Researcher: The target is a BRCT domain-containing protein from flowering plants (Mesangiospermae), possibly just one domain of it: MTEGSSPAKTFVGVRFLLLGFDPFDEHQVRSKLVDCGGEDVAYYSPNCTHVIVDKIVYDDPVCVAARNDAKTLVTALWVHHSFDVGLPIDPTSALLEAGDLFH

The starting binder is a nanobody: EVQLVESGGGLVQPGGSLRLSCAASGYTYGISSMGWYRQAPGKGREFVAAITRDGKTDYADSVKGRFTISRDNSKNTVYLQMNSLRAEDTAVYYCAAKRRGDYSSLYWGQGTQVTVSS

Predicted starting complex, target first:
């Protein structure tokens, strides 16, 4: 019996791109996504659904592009919390916890 | 700029050991973690191990219990102790580092060849 029931399908349908992470954080985040059904894409493309960044810098070109293309733009916090809950949480909740609100 | 230089690769028999080193030089301020990746011929680069500045570690499942990553912060150097080596560990091993919050690519070393063969 384990307390950590695996949320095996939490990220099914998530096709993600990770940007700005150091090696340790990137592996932590990628592992949770892939283990729970996420698909790691190689580059920014129409197939990408989620852009996941170490820190949101509102006016950075990649953040502007994600918003303009209607991609989900979140930090690692969204990944960790969604993993813990076992379902994808509201991305705006993750943005508020990043400490840099929409300005 | 940061330069990463790997060393310690070589030819070793199955079951043997090697210790890799990666020295960081140049402007190393703000580097939060360093890691090791490897690439076998015809395959993509895969994660091996990483260590944070405060000493937290993580490993790919394929190397847990056999490889140990460590660092010497005074020398800006990370080490990878590889024990119980297997043929599937044969690859070019790359050191990587990054400053947190930078969307640019990881800093990479030149690579060091590890060959596990009878």

How does it sit, numbering each chain sequentially?

Modeller: Every structure and binding effect here is predicted rather than measured. The binder's Ser32 and Ser33 hydrogen-bond to target Asp22, while CDR2 and the framework cover a target helix carrying Pro23, Phe24 and His27. In CDR3, Lys98 lies along the preceding target loop, Arg100 meets a cluster of aspartates, and Tyr103 nestles among target Val53, Asp60, Val62 and Cys63.

Researcher: What does D58L do in CDR2?

Modeller: Predicted affinity falls. Asp58 rests against target Phe24 and His27 and hydrogen-bonds to Gln28. Leucine cannot make that bond, a plausible cost, though the variant has no reliable placement.

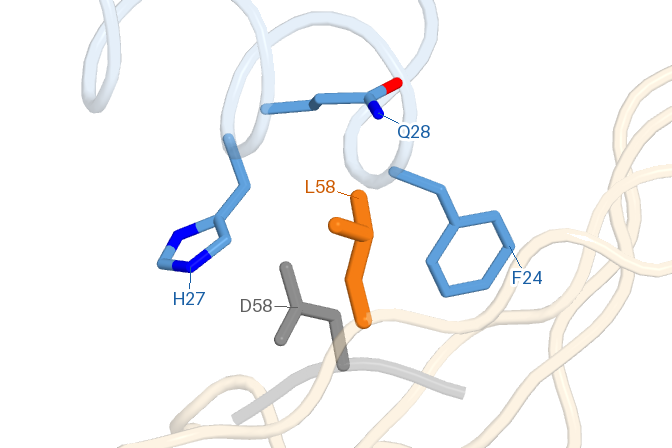
D58L beside target Phe24, His27 and Gln28, with the old side chain gray, the new one orange and target residues blue. The close-ups each come from a single predicted structure, whose polar contacts are dashed; a bond that most other predictions lack is treated as absent in the text.

Researcher: And S33F in CDR1 with Y103N in CDR3?

Modeller: The pair is predicted to bind worse, and its position is uncertain. Phenylalanine lacks the hydroxyl Ser33 offers to target Asp22 and the Phe24 backbone, while asparagine has little of Tyr103's packing surface. Either could be responsible.

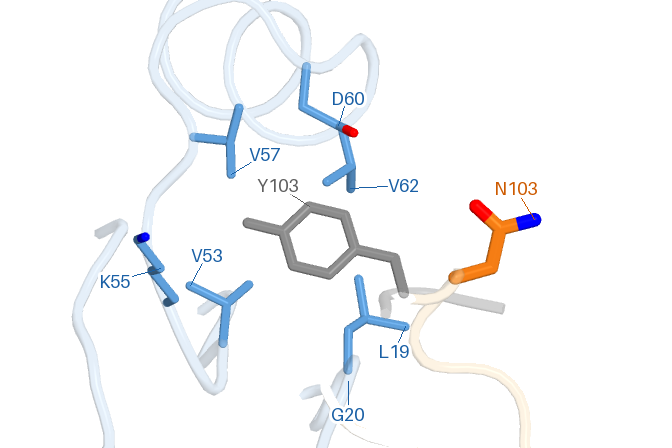
Y103N overlaid on the earlier pose, near target Val53, Lys55, Val57 and Asp60.

Researcher: What about K98F with R100I, both in CDR3?

Modeller: Predicted affinity drops. Lys98 lies against target Gly20, Phe21 and Asp22, and Arg100 forms salt bridges with target Asp22, Asp25 and Asp54. No dependable pose emerges, but trading positive charges for hydrophobic groups probably suits this acidic patch poorly.

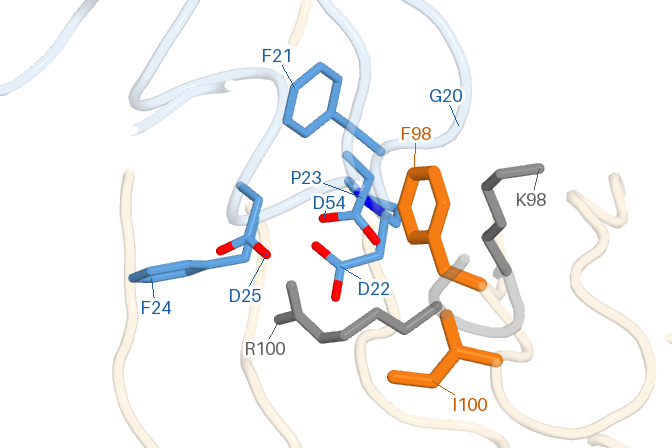
K98F and R100I superimposed on the earlier pose, with target Phe21, Asp22, Asp25 and Asp54.

Researcher: How does S33K fare?

Modeller: It is predicted to bind worse. Lysine could in principle pair with target Asp22, but it is much longer than the serine bonded there. I suspect it lacks room, although its contacts are unresolved.

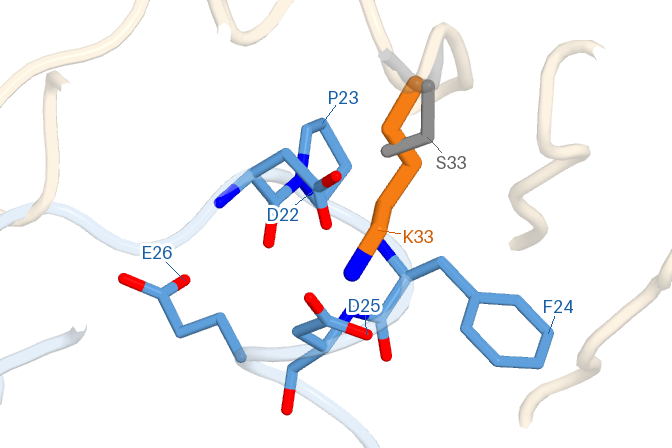
S33K laid onto the earlier pose, beside target Asp22, Phe24 and Asp25.

Researcher: And D58N with Y59L in CDR2?

Modeller: Modelled affinity falls, with no clear pose. Asparagine could still hydrogen-bond to target Gln28, but lacks Asp58's charge. Tyr59 only grazes target His27, though it may support the binder's own structure. Their effects cannot be separated.

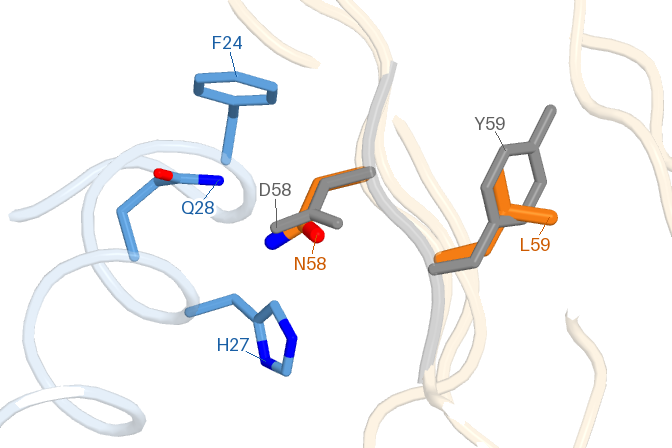
D58N and Y59L overlaid on the earlier pose, with target Phe24, His27 and Gln28.

Researcher: What happens with A50P in CDR2 and G101A in CDR3?

Modeller: That variant is predicted to bind worse. Ala50 sits against target Pro23 and Phe24, while Gly101 brushes target Gly20 and Asp54. Both substitutions restrict the backbone and might distort the binding surface, but there is no trustworthy structure to confirm it.

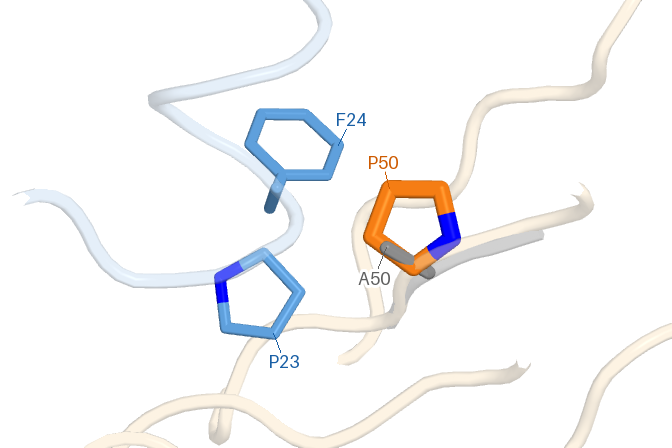
A50P placed on the earlier pose, next to target Pro23 and Phe24.

Researcher: What does T52R do in CDR2?

Modeller: It lowers predicted affinity. Thr52 makes a compact contact with target Phe24. Arginine's placement is uncertain, but such a long side chain may be hard to accommodate there.

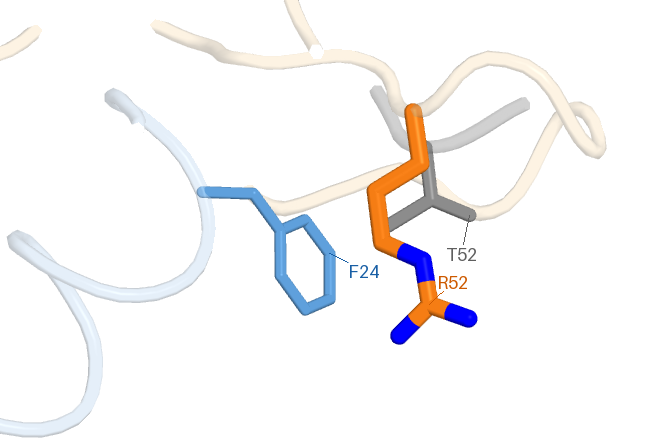
T52R beside target Phe24.

Researcher: And K98D?

Modeller: Predicted affinity falls. The substitution reverses the charge where Lys98 touches the target loop bearing Asp22. Repulsion is a reasonable inference, though the new contacts are unknown.

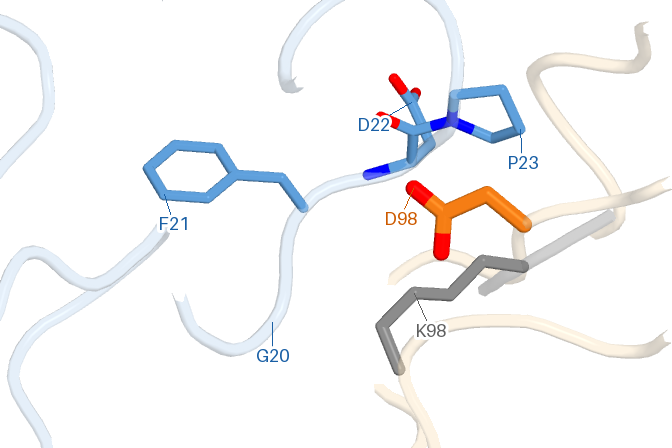
K98D superimposed on the earlier pose, with target Gly20, Phe21, Asp22 and Pro23.

Researcher: How about S33D with Y103H?

Modeller: Together they are predicted to bind worse, without a settled pose. Aspartate would bring negative charge beside target Asp22. Histidine is shorter than tyrosine and may miss its hydrogen bonds to the target backbone at Lys55 and Val57. Neither explanation is isolated.

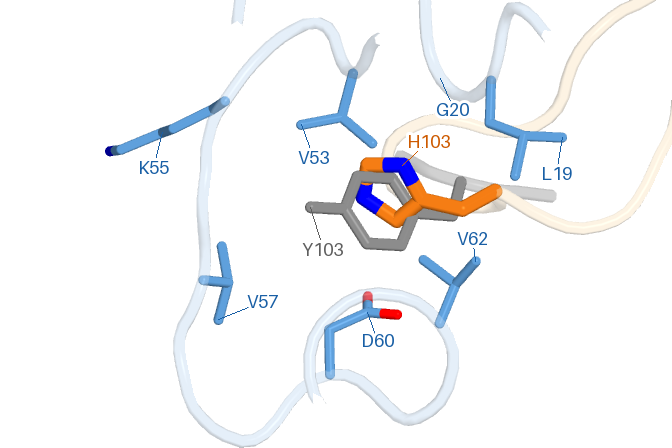
Y103H among target Val53, Lys55, Val57 and Asp60.

Researcher: What if S33K and D58L are combined?

Modeller: Predicted affinity falls, as it does for each alone. The side chains that hydrogen-bond from these positions to target Asp22 and Gln28 are gone, and no convincing alternative arrangement appears. The starting nanobody remains the best design so far.

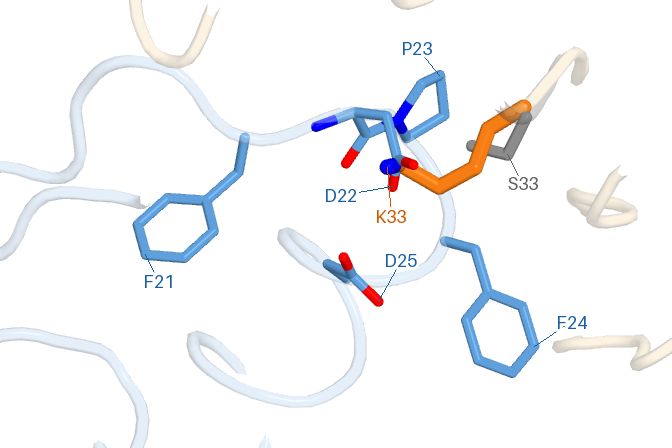
S33K overlaid on the earlier pose, near target Phe21, Asp22 and Phe24.

Researcher: What does R100K do?

Modeller: It is predicted to bind better. Arg100 forms salt bridges with target Asp22, Asp25 and Asp54, whereas Lys100 holds no persistent contact in this variant. The positive charge survives, but the contacts do not explain the gain. R100K is carried forward in the best design so far.

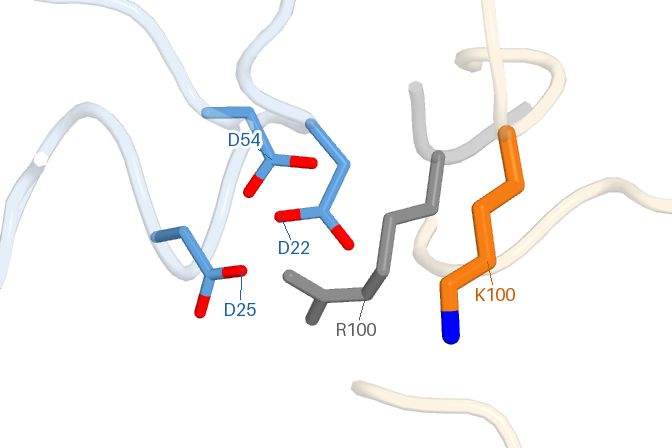
R100K with target Asp22, Asp25 and Asp54.

Researcher: On that background, what about Y103R?

Modeller: Predicted affinity falls sharply. Tyr103 fits against target Val53, Val57, Asp60, Val62 and Cys63 while hydrogen-bonding to the backbone. Arginine cannot be placed reliably. Despite the nearby aspartate, this partly hydrophobic site seems to prefer a ring tipped with a hydroxyl.

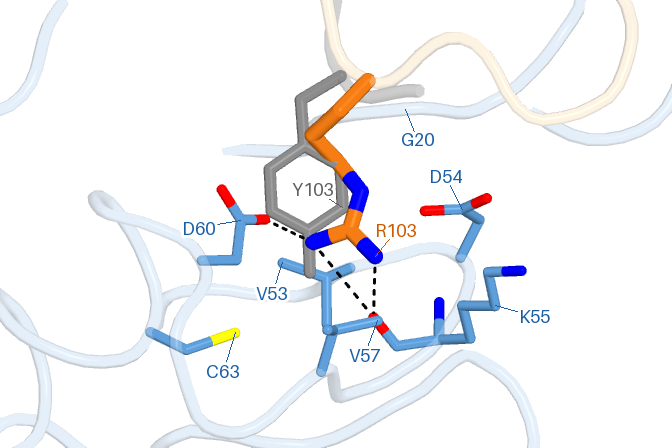
Y103R among target Val53, Val57, Asp60 and Cys63.

Researcher: And T52Y with D102F, in CDR2 and CDR3?

Modeller: This variant is predicted to bind far worse, and its geometry is unresolved. Tyrosine may crowd target Phe24 where Thr52 fits. Asp102 hardly reaches target Gly20, so replacing it might matter through loop shape instead. Either could contribute.

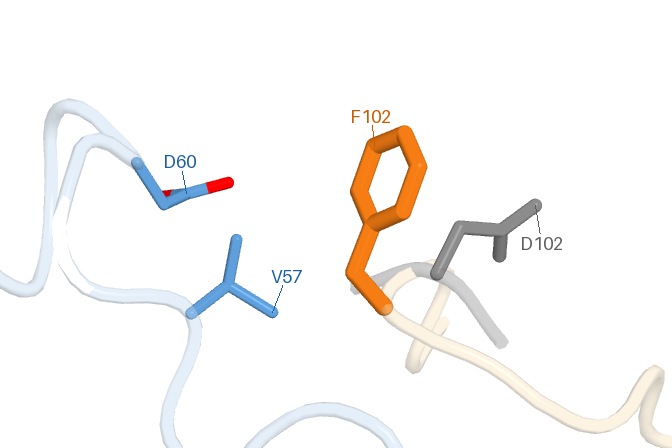
D102F laid onto the earlier pose, with target Val57 and Asp60.

Researcher: How does S33I compare?

Modeller: Modelled affinity is much lower, with no dependable pose. Isoleucine cannot reproduce serine's side-chain hydrogen bonds to target Asp22 and the Phe24 backbone. Together with S33K, this suggests the position needs to be both small and polar.

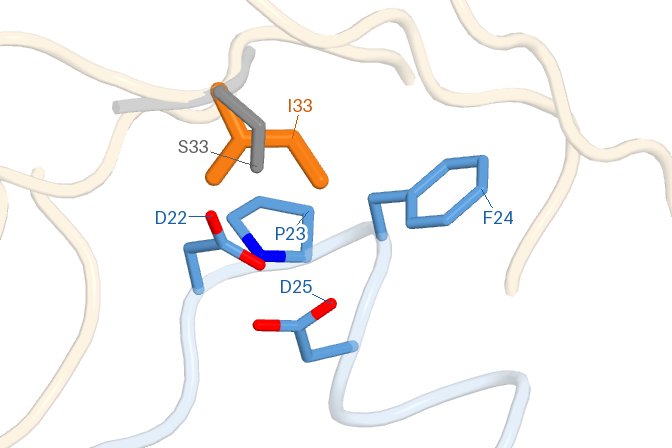
S33I superimposed on the earlier pose, beside target Asp22, Pro23 and Phe24.

Researcher: What about A96L at the base of CDR3?

Modeller: It is predicted to bind much worse. Ala96 only skims target Pro23, but a light contact need not mean spare room. Leucine may crowd the interface or disturb the binder's loop; its position is too uncertain to tell.

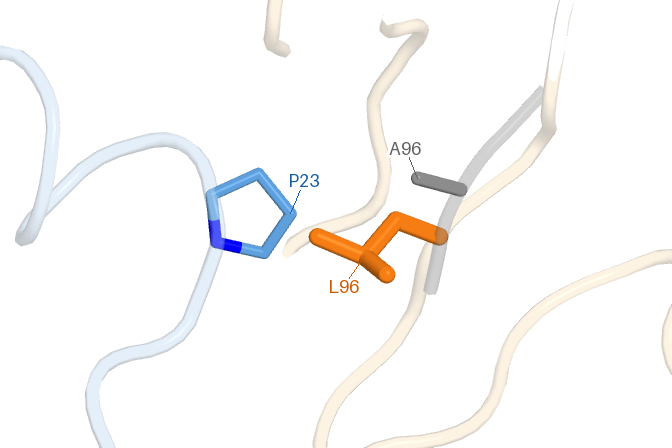
A96L next to target Pro23.

Researcher: And S32N in CDR1?

Modeller: Predicted affinity rises. Ser32's hydrogen bond to target Asp22 gives way to a glancing touch from Asn32. Elsewhere, binder Ser33 gains a backbone hydrogen bond to Asp22 and packing against target Phe24, and Lys100 gains a salt bridge with target Asp54, although Tyr103 loses touch with target Val62. The benefit may therefore come from the interface settling differently. S32N joins R100K in the best design so far.

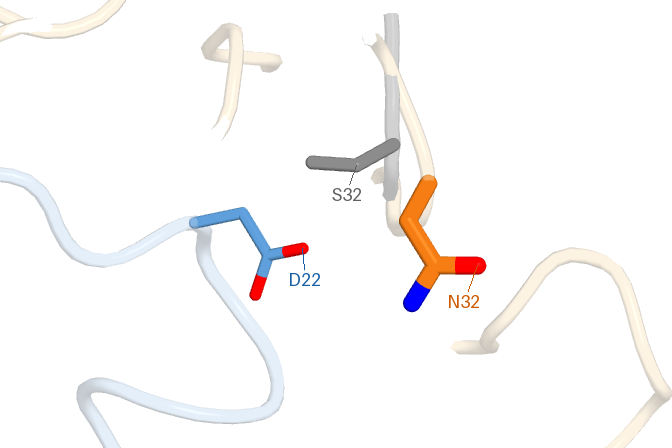
S32N beside target Asp22.

Researcher: What do D58A and Y103I do together?

Modeller: Predicted affinity drops steeply. Ala58 still touches target Phe24 but loses His27 and the bond to Gln28. Ile103 merely grazes target Lys55 and Asp60, giving up tyrosine's packing and hydrogen bonds. Binder Ser33 also loses its backbone bond to target Asp22, and Lys100 its contacts with target Asp22 and Asp25. The damage appears to spread, though neither substitution can be singled out.

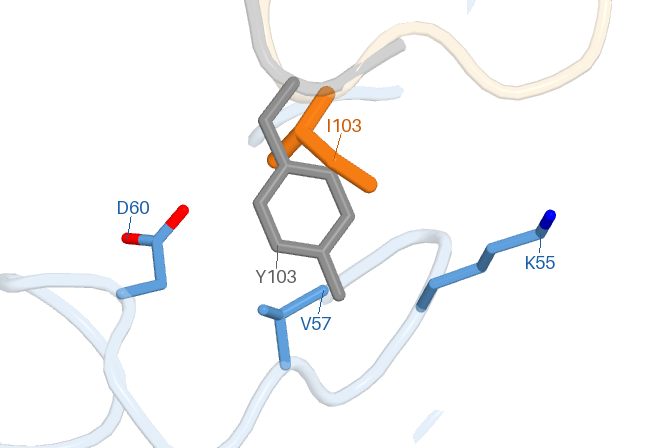
Y103I with the old binder laid onto the new pose, near target Lys55, Val57 and Asp60.

Researcher: How about K98R with L106K in CDR3?

Modeller: The pair is predicted to bind better, and both are kept. Arg98 stays against target Gly20 and Phe21, gives up packing with Asp22, and adds a hydrogen bond to the Phe21 backbone. Lys106 exchanges leucine's contact with target Pro23 for a salt bridge with Glu26 on the same helix. Both new interactions plausibly help, but their shares are unknown.

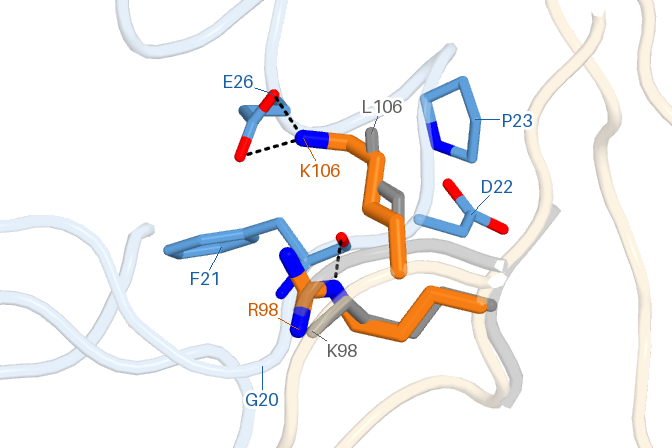
K98R and L106K with target Gly20, Phe21, Asp22, Pro23 and Glu26.

Researcher: Which design is best overall?

Modeller: The one carrying S32N, K98R, R100K and L106K, which has a confidently modelled interface and is predicted to bind far better than the start: EVQLVESGGGLVQPGGSLRLSCAASGYTYGINSMGWYRQAPGKGREFVAAITRDGKTDYADSVKGRFTISRDNSKNTVYLQMNSLRAEDTAVYYCAARRKGDYSSKYWGQGTQVTVSS

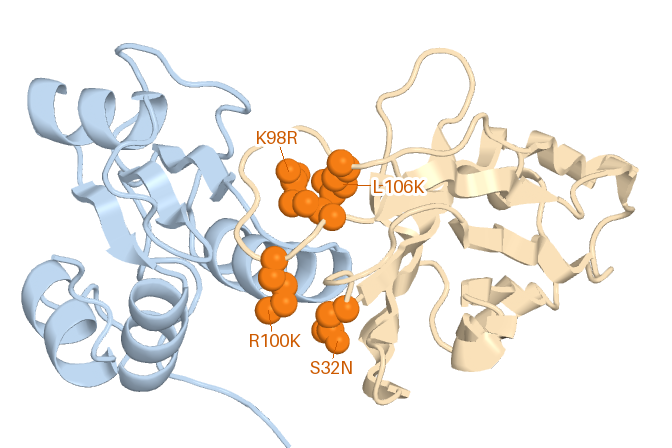
The whole final complex, with the target pale blue, the binder pale orange and side chains that differ from the start as orange spheres.

Researcher: What does this target want from a binder?

Modeller: The predictions favor positive CDR3 side chains facing its acidic surface: Arg98 along the target's Gly20 and Phe21, Lys100 at its Asp25 and Asp54, and Lys106 at its Glu26. They favor a small hydrogen-bonding Ser33 at target Asp22, with Asn32 beside it in the binder, and an aromatic Tyr103 that both packs and bonds to the target backbone. Around target Phe24, they support keeping the binder's compact Ala50 and Thr52, and its Asp58 for the bond to target Gln28.

Positive charge is not welcome everywhere: lysine at binder position 33 and arginine at 52 or 103 all lower predicted affinity. The predictions also argue against bulk at 33, 52 or 96, negative charge at 98, a hydrophobic side chain at 58, and giving up Tyr103.